Shaping an antibody interface against a DUF2190 family protein

How can an antibody grip a surface that offers small nonpolar side chains, exposed backbone and charges of both signs, all close together? That was the chemical problem posed by this site, a patch of strands and loops on a DUF2190 family protein from Eubacteriales. Our sequence may cover just one domain of it.

The target: MNYNQIGDVTATFRTSGNVLVGDLVSLKENSTVQSAAADEEIIGVCVSKNGIYAGVQVRGGVTVACADSALKVGYRQLKAAADNKIALGTAGAYHLVVSVDTAAETAMVLL

The starting antibody Fv: VH: QVQLVQSGAEVAKPGTSVKLSCKASGYTSTNYSDQWVKQRPGQGLEWIGTIDYEDGDTGYAQKFQGKATLTADKSSKTVYMHLSSLASEDSAVYYCARIEYGKPYSPFYWGQGTSVTVSS VL: DIVMTQSHLSMSTSLGDPVSITCKASQDILFQLAWYQQKPGQSPRRLIYSARRRDIGVPDRFTGSGAGTDFTFTISSVQAEDLAVYYCQQHLRKLRTFGGGTKLEIK

Here is the predicted structure of the unmutated complex.
């Protein structure tokens, strides 16, 4: 089954710092996102940019780089890792890991 | 600023081993990983392997499997690379490079390099 | 392994001119690419990471672009201190790989 663009939800946020299209993002403050640093909670992916505003996909499927070789399919607690990657967390929101490509070191996750 | 300090130059005989070290010159977080890189004279950079300091998780390039072993010593706050069964092709400069996590820019540092000379 | 190819072993340019160095990945690496500068007799220095982001303290004349398999590193106005070898490195996989390097020579 193809999960691309199924149930995608995008919202507009102000940006703090240099948020780029493709970044995993976290909330910095009210209605404001930043590029997610390691260990931060992931709220979405930047999909568009207009000045100091970013379109952020907060629901739906994304393919992301994976820093954690132990990642498996199913509902997992996820956090940002360095270099715009995901890793397993011990707290925070659960995300459905739909697939893991161990050769590419990527995963398809639902936000 | 923070500098990675590597151990001094080594001269070793073929078939022996050496242990190289890498340690920060100031305070760093414990949330980091180190990469090790080989450079032969006049040649490019060659990636050896990586170690995550906190859990000791490692990964190696295939050609360095069994040649290089990375370890972290929490008591001395030092990362080590052990090179075994030394041969002439192991003569090179070896760098450690560190990425710190938990900061917005993931600071990145290089050590000064350690020269290893294998001579009969 | 992900093979990183820098097609030019060396490039020659004049002070003040722009120069671009290319790097090609054997498979899609998203934005997971770094550029390093190594001046003669020195350790490497990271200039660019995540394909497009300058490291702290890196001058504005250094930029990176590209995604997927094709990447470009550009110096907008070459200065004398830019004499170095430039390496790309993919950081998608735990098993990192370097490009072969491109030596920048200044006439």
């Amino acid at each position: 089954m193809n999960y691309n663009q199924i149930g995608d939800v995008t919202a507009t946020f102000r940006t703090s710092g240099n948020v780029l299209v493709g970044d995993l993002v976290s909330l910095k403050e009210n209605s404001t996102v930043q590029s997610a640093a390691a260990d931060e909670e992931i709220i979405g992916v930047c999909v568009s940019k207009n000045g100091i505003y970013a379109g952020v996909q907060v629901r739906g499927g994304v393919t992301v780089a994976c820093a954690d070789s132990a990642l498996k399919v199913g509902y997992r607690q996820l956090k940002a890792a360095a270099d715009n990657k995901i890793a397993l967390g011990t707290a925070g929101a659960y995300h459905l890991v739909v697939s893991v490509d161990t050769a590419a070191e990527t995963a398809m996750v639902l936000l | 600023q923070v500098q990675l300090v590597q151990s001094g130059a080594e001269v070793a005989k073929p078939g022996t081993s050496v242990k190289l070290s890498c340690k920060a010159s100031g305070y760093t977080s414990t949330n980091y990983s180190d990469q090790w890189v080989k450079q032969r004279p006049g040649q490019g950079l060659e990636w050896i392997g990586t170690i995550d300091y906190e859990d000791g998780d490692t990964g190696y390039a295939q050609k360095f499997q069994g040649k290089a072993t990375l370890t972290a010593d929490k008591s001395s706050k030092t990362v080590y690379m052990h090179l075994s069964s030394l041969a002439s092709e192991d003569s090179a400069v070896y760098y450690c490079a560190r990425i710190e996590y938990g900061k917005p820019y993931s600071p990145f540092y290089w050590g000064q390099g350690t020269s290893v000379t294998v001579s009969s | 392994d992900i093979v990183m190819t820098q097609s030019h072993l060396s490039m020659s340019t004049s002070l003040g001119d722009p120069v671009s160095i290319t790097c090609k990945a054997s498979q899609d690496i998203l934005f997971q690419l770094a550029w390093y500068q190594q001046k003669p007799g020195q350790s490497p220095r990271r200039l660019i990471y995540s394909a497009r982001r300058r490291d702290i303290g890196v001058p504005d004349r250094f930029t990176g672009s590209g995604a997927g398999t094709d990447f470009t590193f550009t110096i907008s106005s070459v200065q004398a201190e830019d004499l170095a070898v430039y390496y790309c490195q993919q950081h998608l996989r735990k098993l990192r790989t370097f490009g072969g390097g491109t030596k920048l020579e200044i006439k």

All structures and outcomes here were computed rather than measured, with each change in binding reflecting how a structure prediction model judged the variant's interface. Each variant was a single substitution in the running best, at first the starting design. Antibody residues are marked VH or VL and numbered sequentially along each chain, and unmarked residues belong to the target.

We began with VL Arg96 to Lys, in CDR-L3, where the arginine sat close to the like charge of the target's Lys85. When this substitution was made, predicted binding went down. The model could not place the variant on the target with confidence. Lysine kept the positive charge, so it offered no obvious relief from repulsion, but the contacts did not explain why it fared worse.

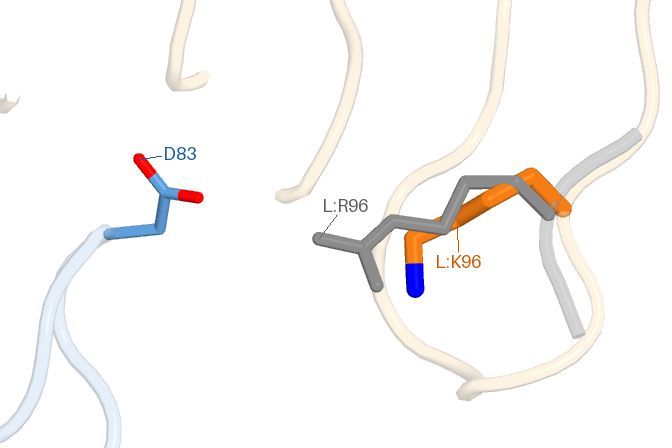
VL Arg96 to Lys near the target's Asp83, with the old side chain in gray, the new one in orange and target residues in blue. Each close-up shows one of several predicted models, with close polar atoms joined by dashes; the text goes by what most predictions agree on, which may be fewer bonds.

Next came VL Arg53 to Phe, in CDR-L2. This arginine formed a salt bridge with Asp23, hydrogen bonded to Ser35 and the backbone of Asn18, and packed against Leu20. The modeled substitution appeared to impair binding severely. No reliable binding geometry emerged. An aromatic ring might still cover a leucine, but it has neither the charge nor the donors for those polar partners, which probably accounted for the loss.

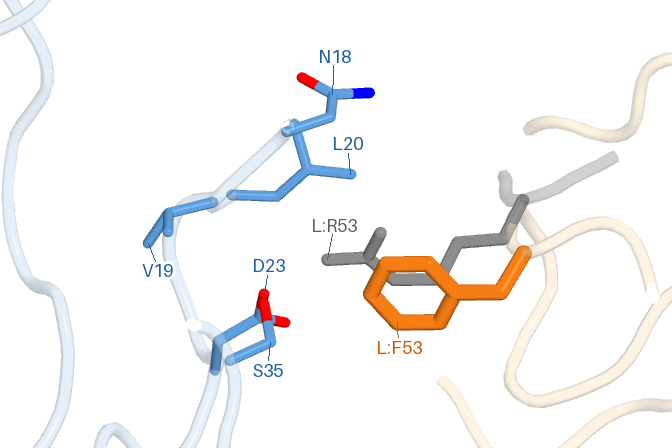
VL Arg53 to Phe, with the target's Asn18, Val19, Leu20, Asp23 and Ser35.

VL Arg53 to Asn put a small amide in place of the same salt bridge and hydrogen bonds. Given this substitution, the antibody was expected to bind far worse. Its position on the target was again uncertain. Asparagine can donate hydrogen bonds, but it is neutral and much shorter, so polarity alone seemed insufficient.

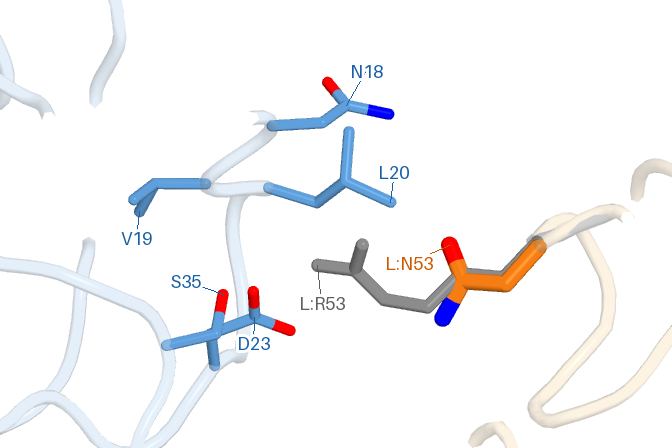
VL Arg53 to Asn, laid onto the earlier design's pose, with the target's Asn18, Val19, Leu20, Asp23 and Ser35.

VL Arg53 to Gln offered a longer amide to the arginine's partners, Asn18, Leu20, Asp23 and Ser35. The prediction made it a major setback. No dependable complex was found. Taken together, these replacements suggested that the site needed what arginine combines: reach, a positive charge for Asp23 and donors pointing in several directions.

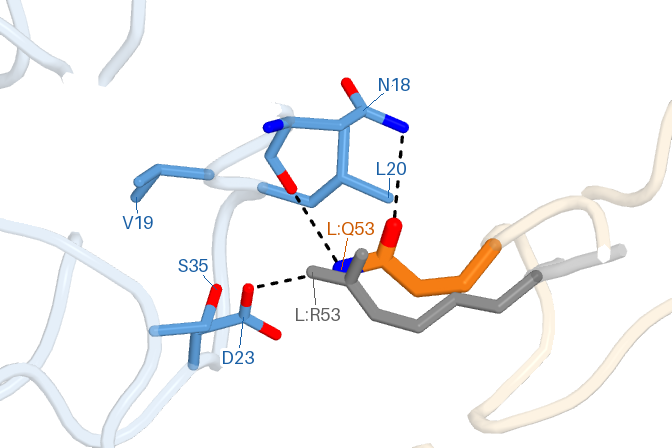
VL Arg53 to Gln, with the target's Asn18, Val19, Leu20, Asp23 and Ser35.

One position over, VL Arg52 to Asp replaced a residue that lay against Leu20 and hydrogen bonded to the backbone of Val21. With the running best as reference, computed affinity decreased. The variant's contacts were too uncertain to read. Aspartate is short and cannot donate to a backbone carbonyl, so it plausibly gave up both the packing and the hydrogen bond.

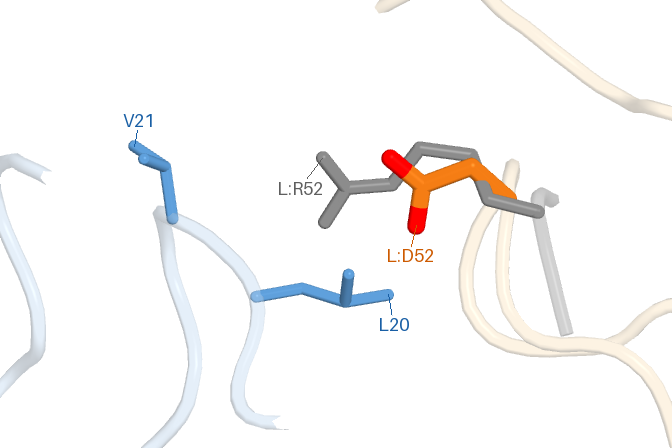
VL Arg52 to Asp, with the target's Leu20 and Val21.

In CDR-L1, VL Leu30 to His changed a side chain that rested on Ala65. This variant was predicted to bind much more weakly than the running best. The model settled on no clear arrangement of the two proteins. Alanine offers only a methyl group, and a flat, polar imidazole was presumably a poorer partner for it than leucine.

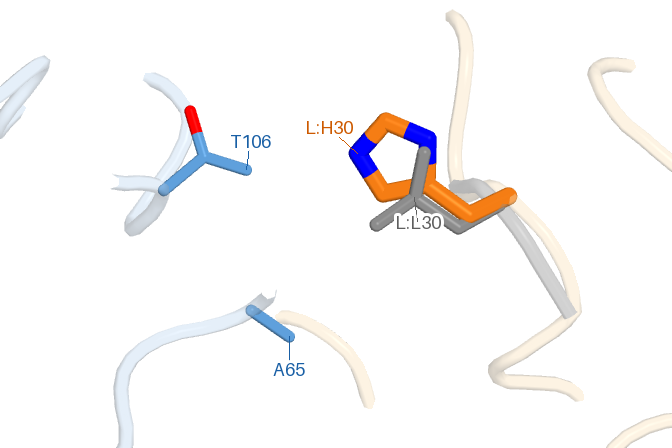
VL Leu30 to His, laid onto the earlier design's pose, with the target's Ala65 and Thr106.

Nearby was VL Gln32 to Thr. The glutamine packed against Ala65 and Lys85 and hydrogen bonded to the backbone of Asp83. With threonine there, modeled binding dropped sharply. The complex was left poorly defined. Threonine can hydrogen bond too, but it was probably too short to reach that backbone while covering the neighboring side chains.

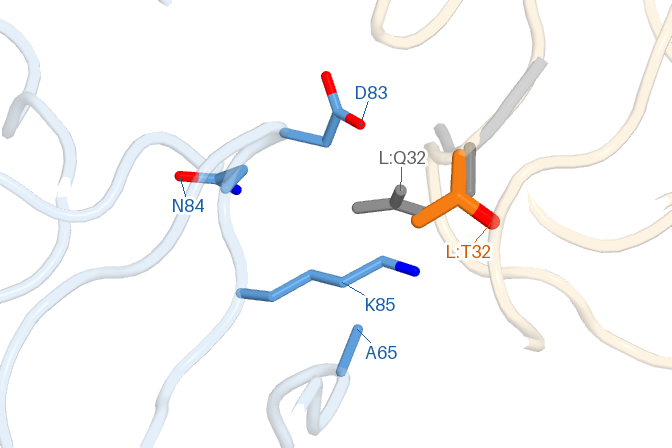
VL Gln32 to Thr, with the target's Ala65, Asp83, Asn84 and Lys85.

We then returned to the leucine resting on Ala65, with VL Leu30 to Thr. In the model, this appeared to weaken binding greatly. No trustworthy placement resulted. Histidine and threonine differ in size and shape, yet both are more polar than leucine, which suggested that this spot preferred a nonpolar side chain with leucine's reach.

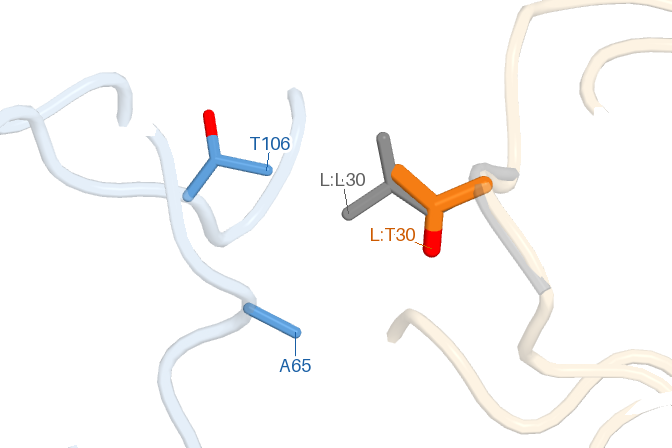
VL Leu30 to Thr, laid onto the earlier design's pose, with the target's Ala65 and Thr106.

VL Ser50 to Lys, in CDR-L2, put a long, positive side chain where the serine only grazed Asp83. Given the lysine, the antibody was predicted to bind much worse. The model could not dock it convincingly, so there was no evidence of a salt bridge to that aspartate. Perhaps lysine lacked room, or added too much positive charge beside VL Arg52 and VL Arg53.

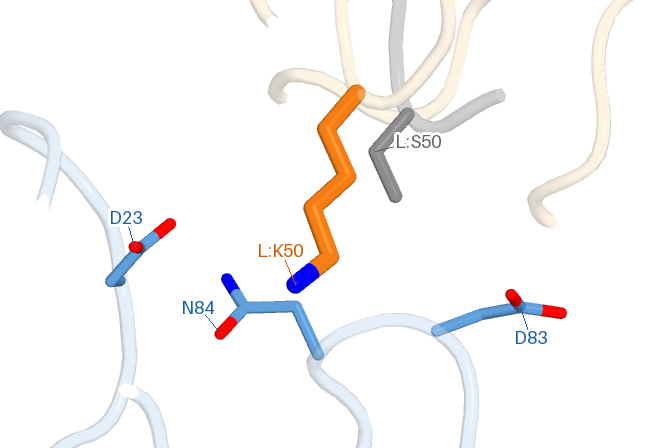
VL Ser50 to Lys, with the target's Asp23, Asp83 and Asn84.

VL Phe31 to Tyr added a hydroxyl to a CDR-L1 ring that lightly touched Val21. By the prediction, it was an improvement, and it became the running best. The tyrosine brushed Gly22 as well as Val21. It may have extended the contact while suiting a partly exposed edge, but no new hydrogen bond appeared, and such light contacts only partly explained the gain.

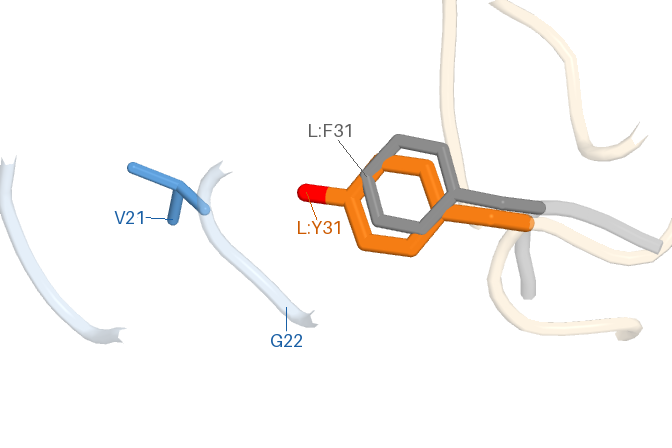
VL Phe31 to Tyr, with the target's Val21 and Gly22.

With that tyrosine carried forward, we came to VL Arg93 to Phe, in CDR-L3. The arginine packed along Glu105, formed a salt bridge with it and hydrogen bonded to the backbone of Ala103. Relative to the running best, predicted affinity fell steeply. The variant had no well-defined place on the target. Phenylalanine could supply neither polar interaction, and it likely made a poor neighbor for a carboxylate.

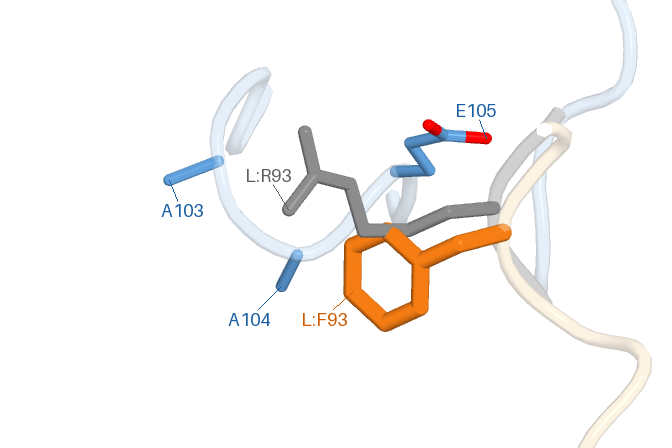
VL Arg93 to Phe, with the target's Ala103, Ala104 and Glu105.

On the heavy chain, VH Ser106 to Leu enlarged a CDR-H3 residue that had just skimmed Ala82. This variant was expected to show far weaker binding than the running best. Its docking was unresolved, and the serine's faint contact did little to explain the loss. Leucine may have crowded the interface or disturbed the shape of the loop.

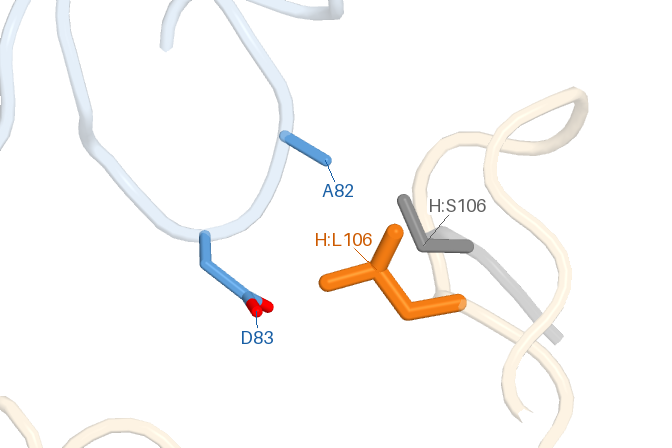
VH Ser106 to Leu, with the target's Ala82 and Asp83.

In the same loop, VH Pro104 to Arg replaced a proline that made only glancing contact with Ala37. When this substitution was made, predicted binding rose substantially, and the variant became the running best. The arginine formed a salt bridge with Glu40, hydrogen bonded to Gln34 and the backbone of Ser35, and packed against Gln34 and Ala37. Its neighbor, VH Lys103, also gained a backbone-to-backbone hydrogen bond with Ala38. A long, positive donor seemed well matched to this cluster of acceptors, and removing proline may also have let the loop settle against the target.

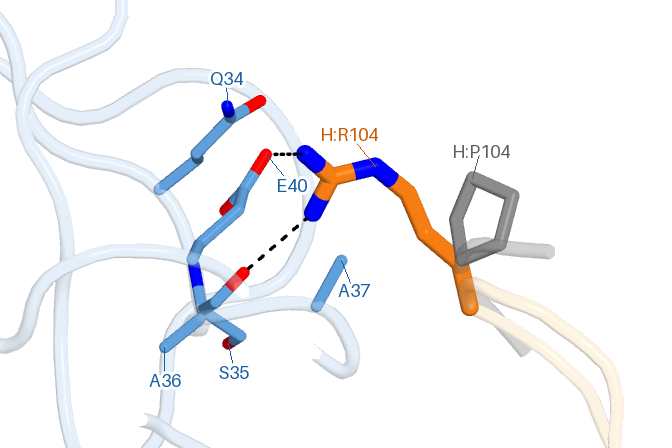
VH Pro104 to Arg, with the target's Gln34, Ser35, Ala36, Ala37 and Glu40.

With both accepted substitutions in place, the next was VL Leu92 to Ile, in CDR-L3. Here the leucine packed against Ala65, Ala104 and Thr106, and its backbone hydrogen bonded to Lys85. As modeled, the swap appeared to leave binding about the same, and it was not kept. Isoleucine still covered Ala65 and Thr106, though the Ala104 contact and the hydrogen bond dropped out. Similar nonpolar bulk was apparently enough.

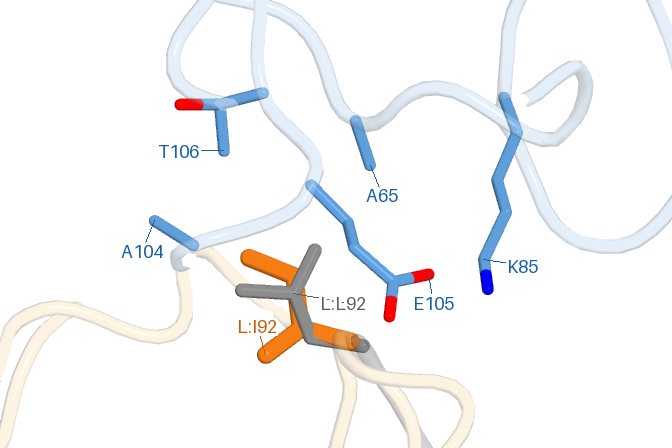
VL Leu92 to Ile, with the target's Ala65, Lys85, Ala104, Glu105 and Thr106.

VL Ile29 to Leu changed a CDR-L1 residue that had no steady contact with the target. Given the leucine, the antibody was predicted to bind much as before, so the running best stood. Leucine made no lasting contact either, and this conservative swap probably left the loop largely undisturbed.

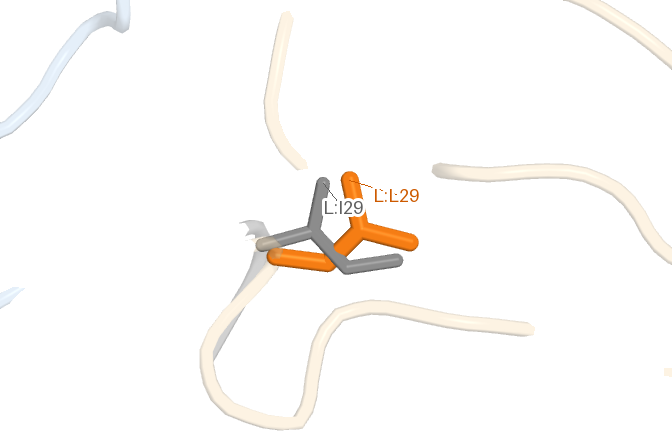
VL Ile29 to Leu, with no target residue close enough to be drawn.

VL Arg52 to Phe revisited the arginine that packed on Leu20 and hydrogen bonded to the backbone of Val21. The calculation marked it as a large setback, and arginine stayed. The ring only brushed Leu20 and Val21, and the hydrogen bond was gone, although VL Leu30 picked up a contact with Thr63. Like aspartate, phenylalanine lacks arginine's flexible reach and side-chain donors, which may explain why both lost ground.

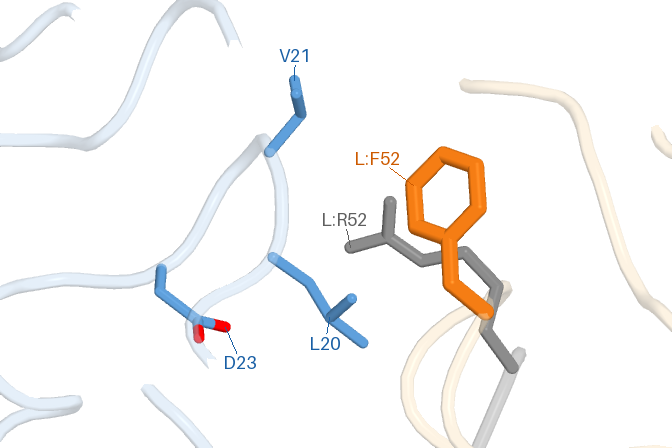
VL Arg52 to Phe, with the target's Leu20, Val21 and Asp23.

VH Gly56 to Asp introduced a charge in CDR-H2, where the glycine had no consistent contact with the target. Against the running best, computed affinity was roughly maintained, and the substitution was not adopted. The aspartate also stayed clear of the target. Elsewhere, VL Arg93 lost its salt bridge with Glu105, hinting that the earlier cost of phenylalanine there involved more than that one interaction.

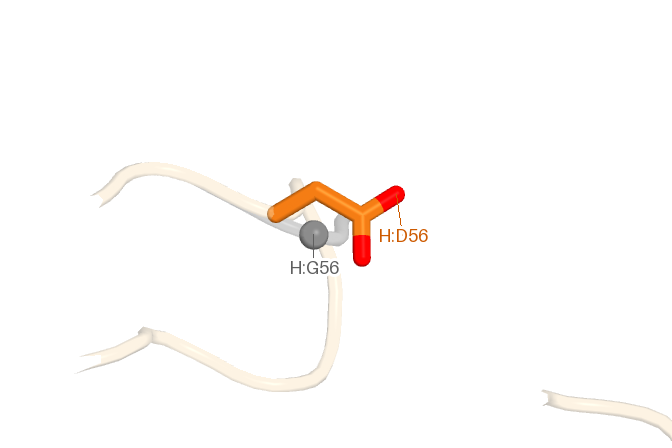
VH Gly56 to Asp, with no target residue close enough to be drawn.

The best design overall therefore carried VL Phe31 to Tyr and VH Pro104 to Arg. It had a confidently modeled interface and was predicted to bind far better than the starting antibody.

The final Fv: VH: QVQLVQSGAEVAKPGTSVKLSCKASGYTSTNYSDQWVKQRPGQGLEWIGTIDYEDGDTGYAQKFQGKATLTADKSSKTVYMHLSSLASEDSAVYYCARIEYGKRYSPFYWGQGTSVTVSS VL: DIVMTQSHLSMSTSLGDPVSITCKASQDILYQLAWYQQKPGQSPRRLIYSARRRDIGVPDRFTGSGAGTDFTFTISSVQAEDLAVYYCQQHLRKLRTFGGGTKLEIK

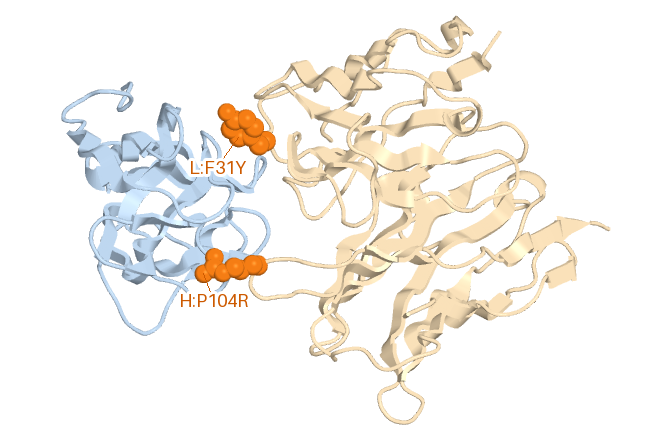
The whole final complex, with the target in pale blue, the antibody in pale orange and the side chains that differ from the start as orange spheres.

So what did this target want? Above all, the predictions favored long, positive hydrogen-bond donors placed where acidic side chains or backbone acceptors could meet them. That meant arginine at VL 53 for Asp23, Ser35 and Asn18, at VL 52 for the Val21 backbone, at VL 93 for Glu105 and Ala103, and at VH 104 for Glu40, Gln34 and Ser35. Around Ala65 they favored aliphatic side chains, leucine at VL 30 and leucine or isoleucine at VL 92, with glutamine at VL 32 reaching the Asp83 backbone. Tyrosine was preferred at VL 31, against Val21 and Gly22. VH Tyr101 packed on Ala82, while VH Lys103, VL His91 and VL Lys94 contributed backbone hydrogen bonds, though none of these was varied.

The predictions argued against trading the interface arginines for aromatic or shorter side chains, even lysine at VL 96, and against making VL 30 polar or shortening VL 32. They also disfavored bulky replacements for VL Ser50 and VH Ser106. A nearby acid did not by itself make a positive charge welcome, and the design that the model favored gave its charged groups the reach and the partners to form hydrogen bonds as well.